User: The target is CheW from Desulfurella, a positive regulator of CheA activity, with this sequence: MQDADYTQAVGFNLENETYGIDILNVSEIIKPINITFIPNTQDFVLGVINLRGKIIPTVDLNKKFFDKFKDITQDSRIIVVSMQENTVGFLVDNIKKIYNIDKESIENSPETVNENVQKYIKGVGKLDEALIILLDVDTILKEGGYKS

The starting design is a 73-residue minibinder: PDYTLKGVQKLAKESKNLKDFIKKAKELGYVPIFGAEDGENKSFFVFPPEADDFYLIEAKNGKIYSAKNEKDQ

Computed backbone of the complex, before any changes:
Amino acid sequence: MQDADYTQAVGFNLENETYGIDILNVSEIIKPINITFIPNTQDFVLGVINLRGKIIPTVDLNKKFFDKFKDITQDSRIIVVSMQENTVGFLVDNIKKIYNIDKESIENSPETVNENVQKYIKGVGKLDEALIILLDVDTILKEGGYKS
Amino acid sequence: PDYTLKGVQKLAKESKNLKDFIKKAKELGYVPIFGAEDGENKSFFVFPPEADDFYLIEAKNGKIYSAKNEKDQ
């Protein structure tokens, strides 16, 4: 019943905009206290975290989308996303809440959305007071090559 | 159901353990998301269906010892 009409997303902020990731792709949310920073070929990959023996790459979504690093604060969180065999952490500015989004309200990304982000957008959902930008996790993971 | 901090704390107190709490929370419409695990310690974030607040539930050896509001500033 809920599945037919609505989708659920974990809402979070990047640059004062609300983004969402389909809750079905979210395995956990953690505080960013144990990132091991490593040099790499992609500057938006900050390093790795160790989750119960699994080494998970951590992506700074502010850097990936806006070419900006932001300081990690006590509000910062890592959203751990799993899809098939791939697991990656996304560093975000904060967690907002779980949004229930009417599937019929989801529209294509408007042309005014940042071009660096557009290819990673599944769609834009309507909230009572704002919009939520729904990320295409599969595309983000495939482009980055985050296989362990 | 009382989706305030007092409500979630009462639910935690009434629950036998973390597993029982998560089951009951789901029945009341909360969305639990696994938070952390370090040895005997586990935590979950629980998001109520109709509120902006969300809560961190912490347990050691399955026994809940903390329930607090984690809403960002």

How does it sit on the target?

Advisor: All structures here are computer models, and every effect on binding is predicted from them rather than measured.

The binder's first strand runs beside a target strand. Binder F34 shares a backbone hydrogen bond with target I29 and rests against target E28. Along the same binder strand, V31 meets target I98, I33 fits against target I23, E28 and I29, and E37 lies against target R52.

From the binder's second strand, F45 reaches target I29, and F47 covers target I95, K97 and I98. In the binder's loops, F54 touches target I95, while D52 and E70 form salt bridges with target K97 and R77, respectively.

User: Binder I33 sits against target I23, E28 and I29. What does I33M do?

Advisor: Predicted affinity falls, and the mutant has no reliably modelled pose. Methionine is still hydrophobic, but it is unbranched and more flexible, so it may fit this spot less snugly. The starting design remains the running best.

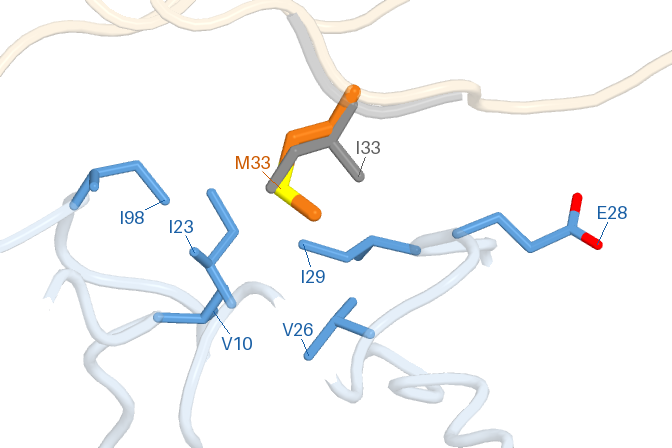
Binder I33M near target I23, V26, E28 and I29, with the old side chain gray, the new one orange and target residues blue. Here and below, any dashes link polar atoms that lie close in one sampled model; a bond that most other predictions lack is treated as absent in the text.

User: What about E70I, at the binder glutamate that pairs with target R77?

Advisor: It brings a large fall in predicted affinity and leaves the binder's placement uncertain. Isoleucine cannot form a salt bridge, so losing the charge pair is the likely cost.

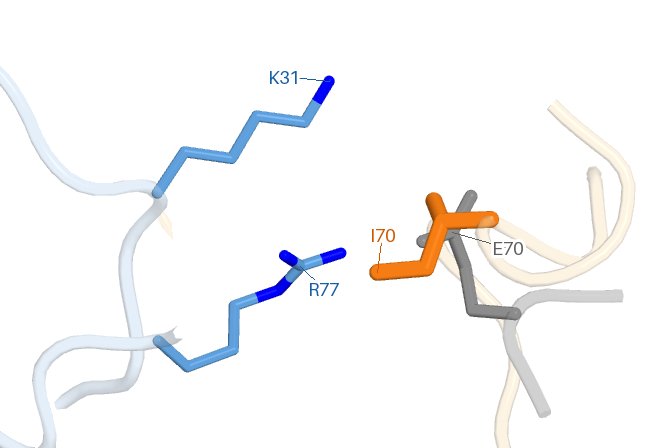
Binder E70I with target K31 and R77.

User: Binder V31 touches target I98. How does V31L fare?

Advisor: Predicted affinity drops. There is no trustworthy pose to inspect, but leucine is longer and less inclined to form strands than valine, and either difference could matter.

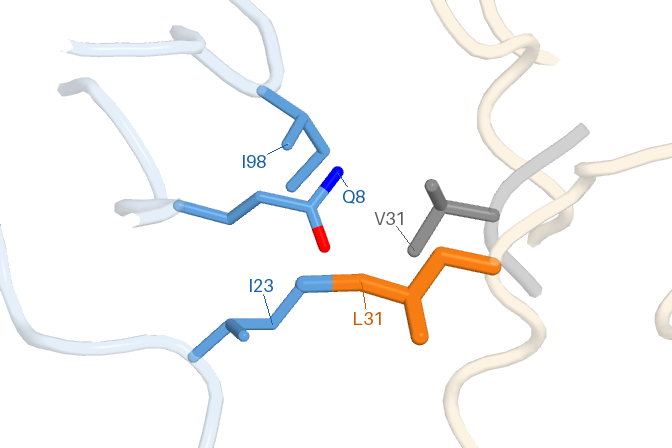
Binder V31L beside target Q8, I23 and I98.

User: And I33E, replacing the binder's contact with target I23, E28 and I29?

Advisor: Predicted affinity falls steeply, and the new contacts cannot be assigned with confidence. A negative charge is probably costly between two target isoleucines and beside the acidic target E28.

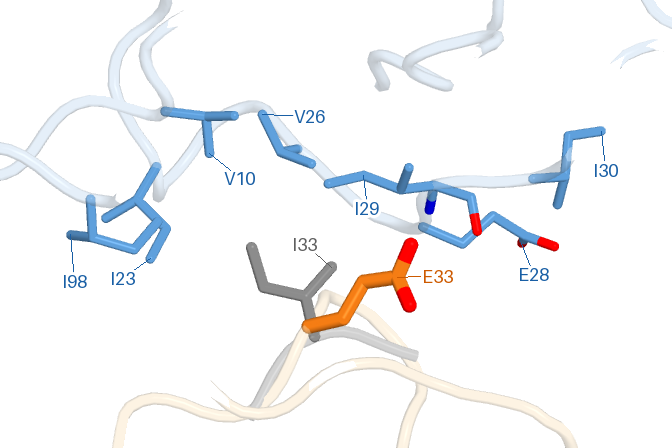
Binder I33E laid onto the earlier design's pose, among target I23, V26, E28 and I29.

User: Binder G35 only grazes target E28, I29 and I30. What happens with G35I?

Advisor: The substitution lowers predicted affinity, with no dependable pose. Isoleucine branches right next to the backbone and offers no polar group, which may suit this position poorly.

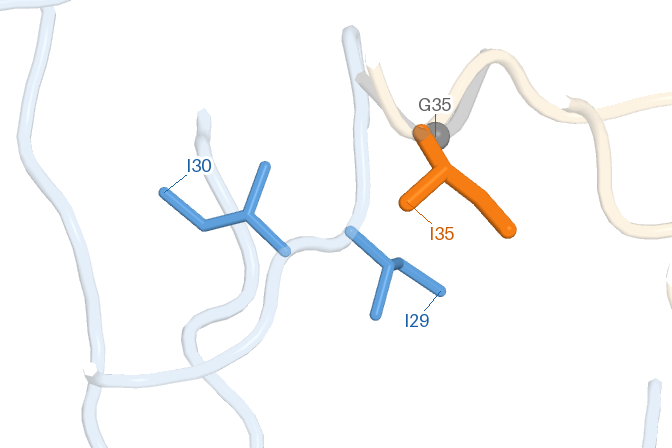
Binder G35I next to target I29 and I30.

User: Binder F34 leans on target E28 and hydrogen-bonds to target I29. What does F34I change?

Advisor: Predicted affinity holds about level, so the starting design is kept. Binder I34 preserves both interactions, and binder F54 picks up a contact with target K96. The ring appears dispensable, plausibly because the hydrogen bond belongs to the backbone.

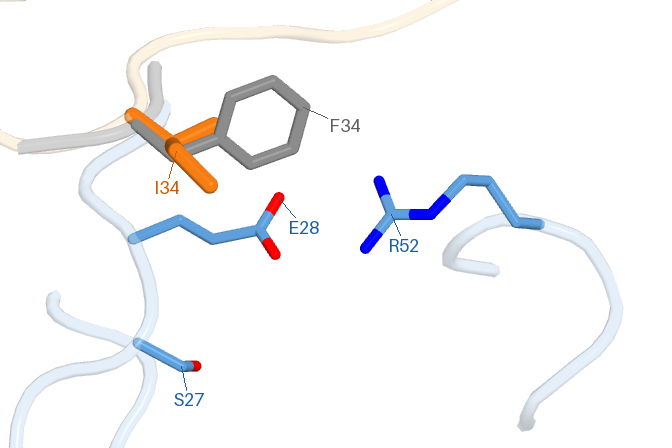
Binder F34I with target S27, E28 and R52.

User: In the running best, binder F54 rests on target I95. What about F54L?

Advisor: Predicted affinity goes down, and the pose is uncertain. Leucine keeps the position hydrophobic, so its shape may be the problem, though no contacts are available to confirm that.

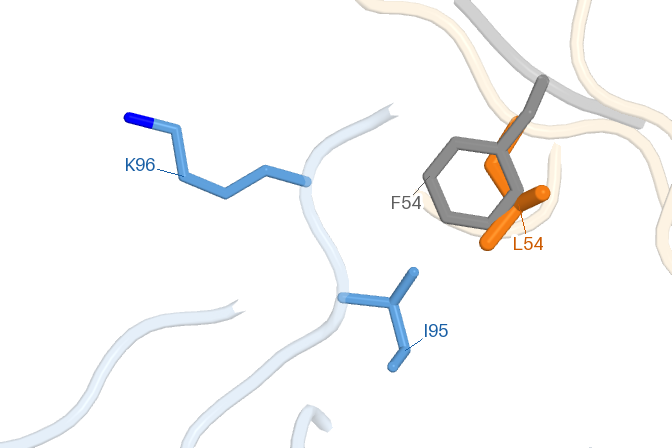
Binder F54L beside target I95 and K96.

User: How does G35H do, at the binder glycine that just brushes target E28, I29 and I30?

Advisor: Predicted affinity rises, making this mutant the running best. Binder H35 hydrogen-bonds to the backbone of target I29 and lies against target I30, while binder I33 trades target I23 for V26. Histidine probably helps by supplying both a contact surface and a polar partner for the target strand's edge.

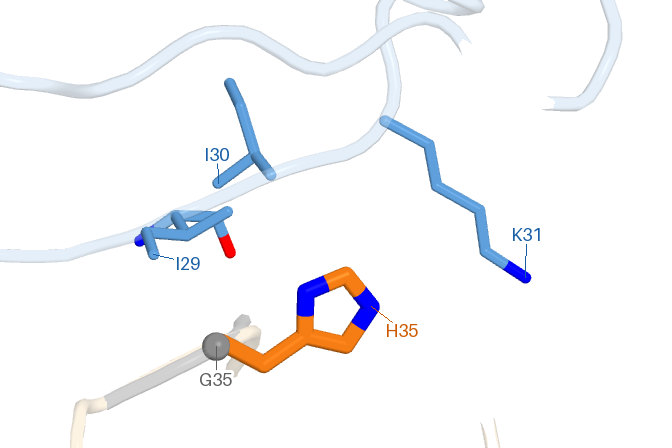
Binder G35H with target I29, I30 and K31.

User: With binder H35 now bonded to target I29 and touching target I30, what does H35E do?

Advisor: It reduces predicted affinity, so histidine stays. Binder E35 makes only glancing contact with target I29, I30 and K31, and binder I33 loses target V26. A carboxylate cannot donate a hydrogen bond as histidine can, which may be why polarity alone is not enough.

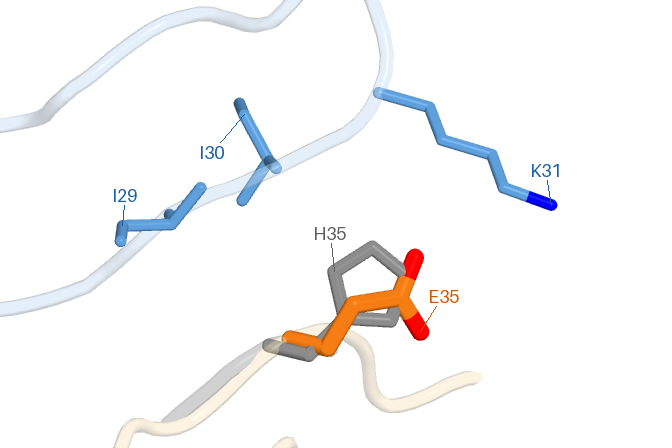
Binder H35E near target I29, I30 and K31.

User: Binder F47 spans target I95, K97 and I98. What is the effect of F47K?

Advisor: Predicted affinity falls sharply, and the binder cannot be placed reliably. The likely trouble is that lysine removes a broad ring from a hydrophobic patch and brings a positive charge near target K97.

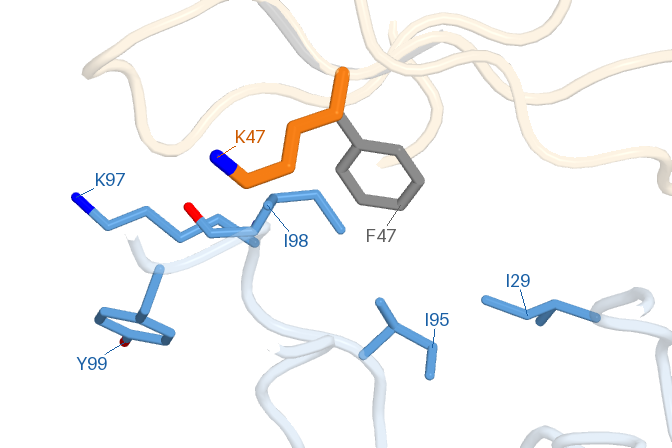
Binder F47K laid onto the earlier design's pose, with target I29, I95, K97 and I98.

User: Binder F34 now touches target E28 and R52, and keeps its backbone bond to target I29. What about F34K?

Advisor: This raises predicted affinity, and the running best becomes F34K+G35H. Binder K34 retains the backbone bond and the contact with target E28, although it sits near the like charge of target R52. Binder E37 gains both close contact and a salt bridge with that arginine. This pairing, perhaps helped by having lysine beside the acidic target E28, seems to outweigh any repulsion.

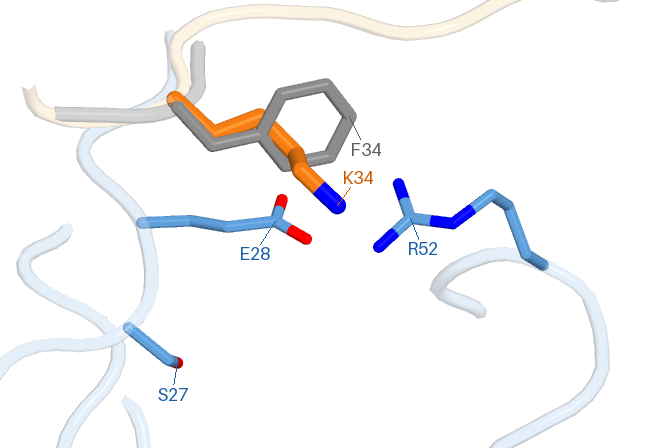
Binder F34K beside target S27, E28 and R52.

User: Binder I33 currently meets target V26, E28 and I29. How does I33V compare?

Advisor: Predicted affinity is far lower. Binder V33 still touches target E28 and I29 but no longer reaches target V26. Together with the methionine and glutamate mutants, this suggests that isoleucine's length, branching and hydrophobicity all count.

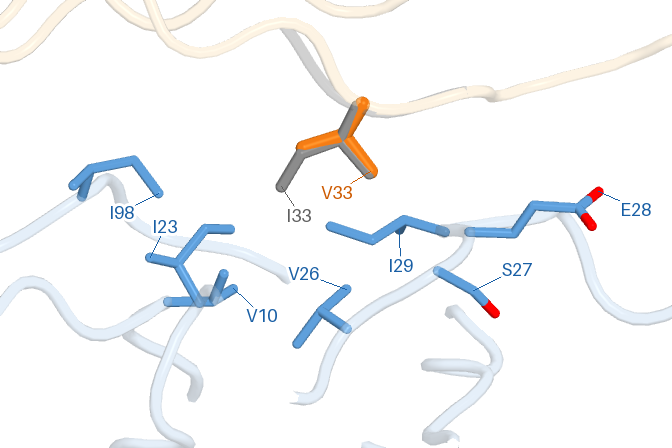
Binder I33V among target I23, V26, E28 and I29.

User: What does F47L do to the binder, where the ring lies over target I95, K97 and I98?

Advisor: A large drop in predicted affinity follows, without a credible pose. Leucine adds no charge, so the result points to a need for phenylalanine's size or flat face.

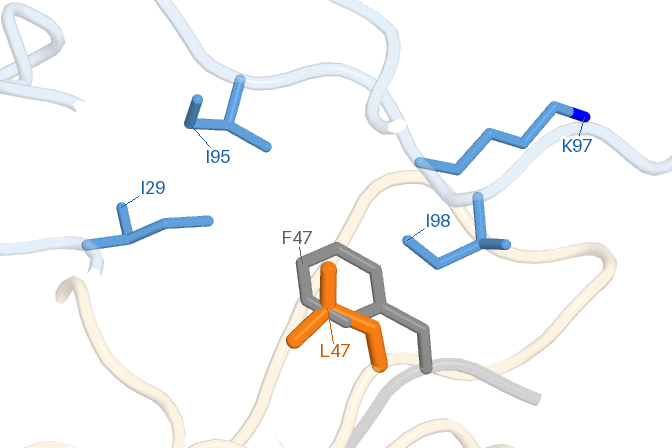
Binder F47L with target I29, I95, K97 and I98.

User: Binder F54 touches target I95 and K96 in the running best. And F54K?

Advisor: Predicted affinity falls a long way. Binder K54 hydrogen-bonds to the backbone of target I95 but gives up the ring's packing. That bond apparently cannot replace the hydrophobic contact, and a positive charge near target K96 may add to the cost.

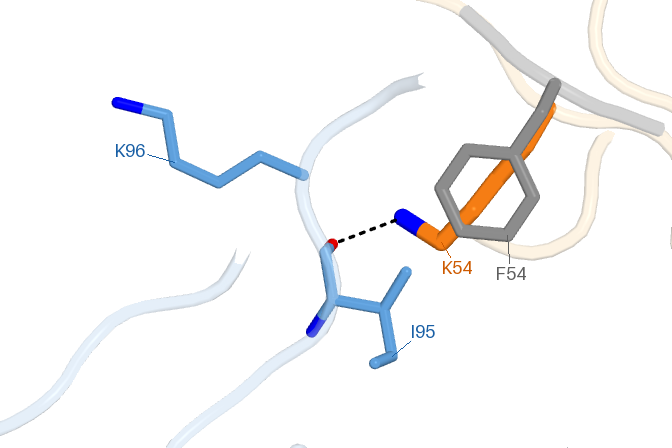
Binder F54K next to target I95 and K96.

User: Binder H35 bonds to the backbone of target I29 and rests on target I30. What happens with H35F?

Advisor: The mutant's predicted affinity drops heavily. Binder F35 loses both interactions and lies against target K31 instead. Its larger ring has no hydrogen-bonding group, which supports the idea that histidine's value comes from being both compact and polar.

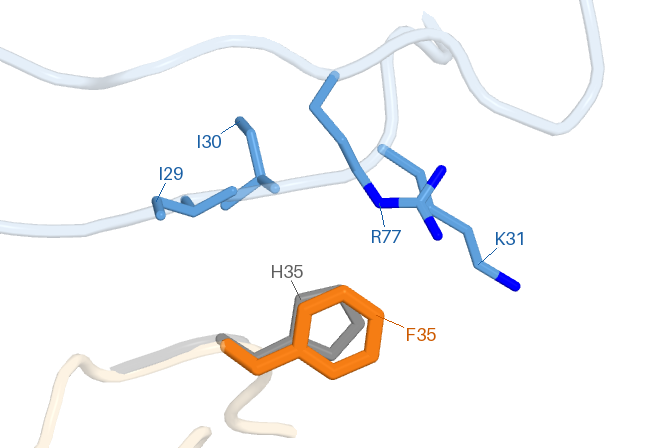
Binder H35F near target I29, I30, K31 and R77.

User: Binder A51, in a loop, has only a faint contact with target K97. What does A51G do?

Advisor: Predicted affinity goes up, and F34K+G35H+A51G is now the running best. Binder G51 hardly meets target K97 either, so the contacts do not explain the gain. Glycine may let the loop adopt a more comfortable backbone shape.

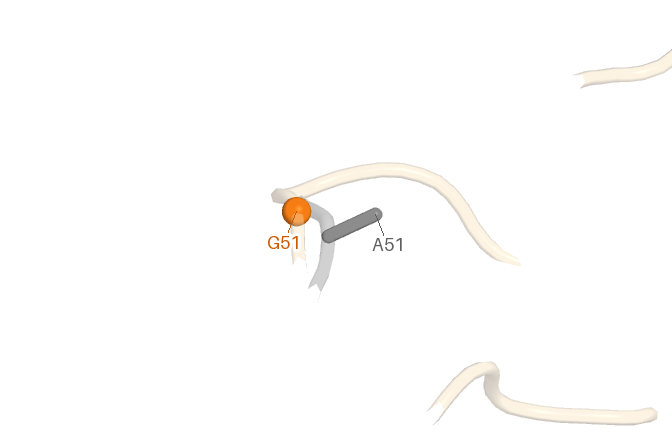
Binder A51G, with no target residue close enough to be drawn.

User: On this background, binder F47 still covers target I95, K97 and I98. How does F47L fare here?

Advisor: Again predicted affinity falls steeply, and the pose is unresolved. The glycine in the nearby loop does not seem to ease the need for the ring.

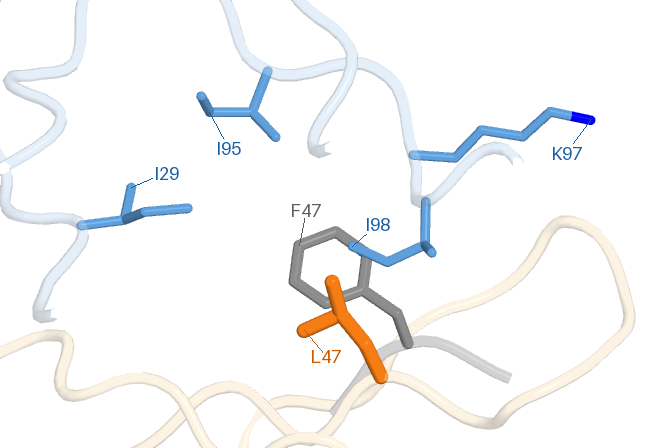
Binder F47L beside target I29, I95, K97 and I98.

User: Binder F54 now lies against target I95. What about F54I?

Advisor: Predicted affinity rises, and the substitution joins the running best. Binder I54 keeps the contact with target I95, and elsewhere binder Q73 now touches and hydrogen-bonds to target K31. Isoleucine's branching may seat the binder a little differently. Leucine lowers predicted affinity here, which suggests that shape matters, although that mutant has a different background.

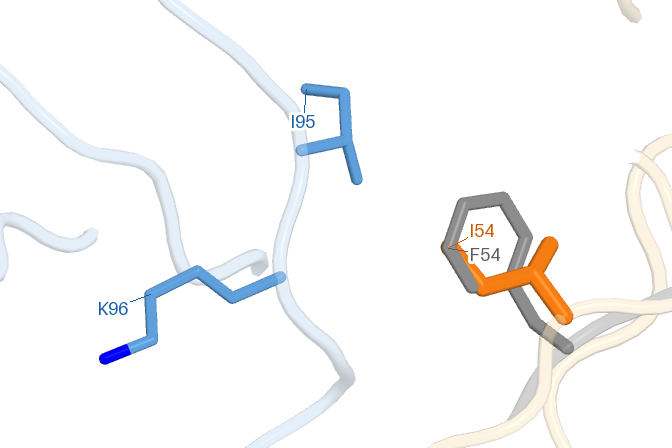
Binder F54I with target I95 and K96.

User: Which design is best overall?

Advisor: F34K+G35H+A51G+F54I, which has a confidently modelled interface and far higher predicted affinity than the start. Its sequence is: PDYTLKGVQKLAKESKNLKDFIKKAKELGYVPIKHAEDGENKSFFVFPPEGDDIYLIEAKNGKIYSAKNEKDQ

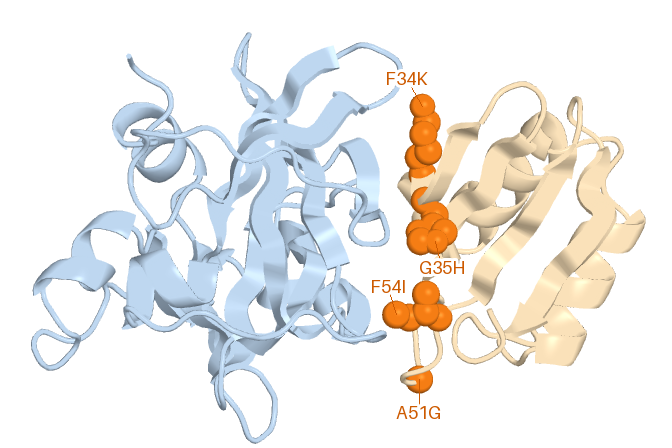
The whole final complex, with the target pale blue, the binder pale orange and the side chains that differ from the start as orange spheres.

User: What does this target want from a binder?

Advisor: The predictions favor a binder strand that hydrogen-bonds to the backbone of target I29, next to closely fitted hydrophobic side chains. Chief among these are binder I33, against target V26, E28 and I29, and binder F47, across target I29, I95, K97 and I98. Binder V31 on target I98 and binder I54 on target I95 extend the patch.

Around it, the predictions favor histidine at binder position 35, for its bond to target I29 and contact with target I30, and lysine at binder position 34 beside target E28. They also favor binder E70 paired with target R77, and glycine at binder position 51. Binder F45, E37, D52 and Q73 meet target I29, R52, K97 and K31, respectively, but no mutant tests them.

In the binder, the predictions argue against charges at positions 33, 47 and 54, against purely hydrophobic or acidic replacements for H35, and against removing the salt bridge of E70. Even conservative swaps deserve caution: V31L, I33M, I33V, F47L and F54L all lower predicted affinity, so this surface appears to need the particular shape of each side chain as well as its hydrophobicity.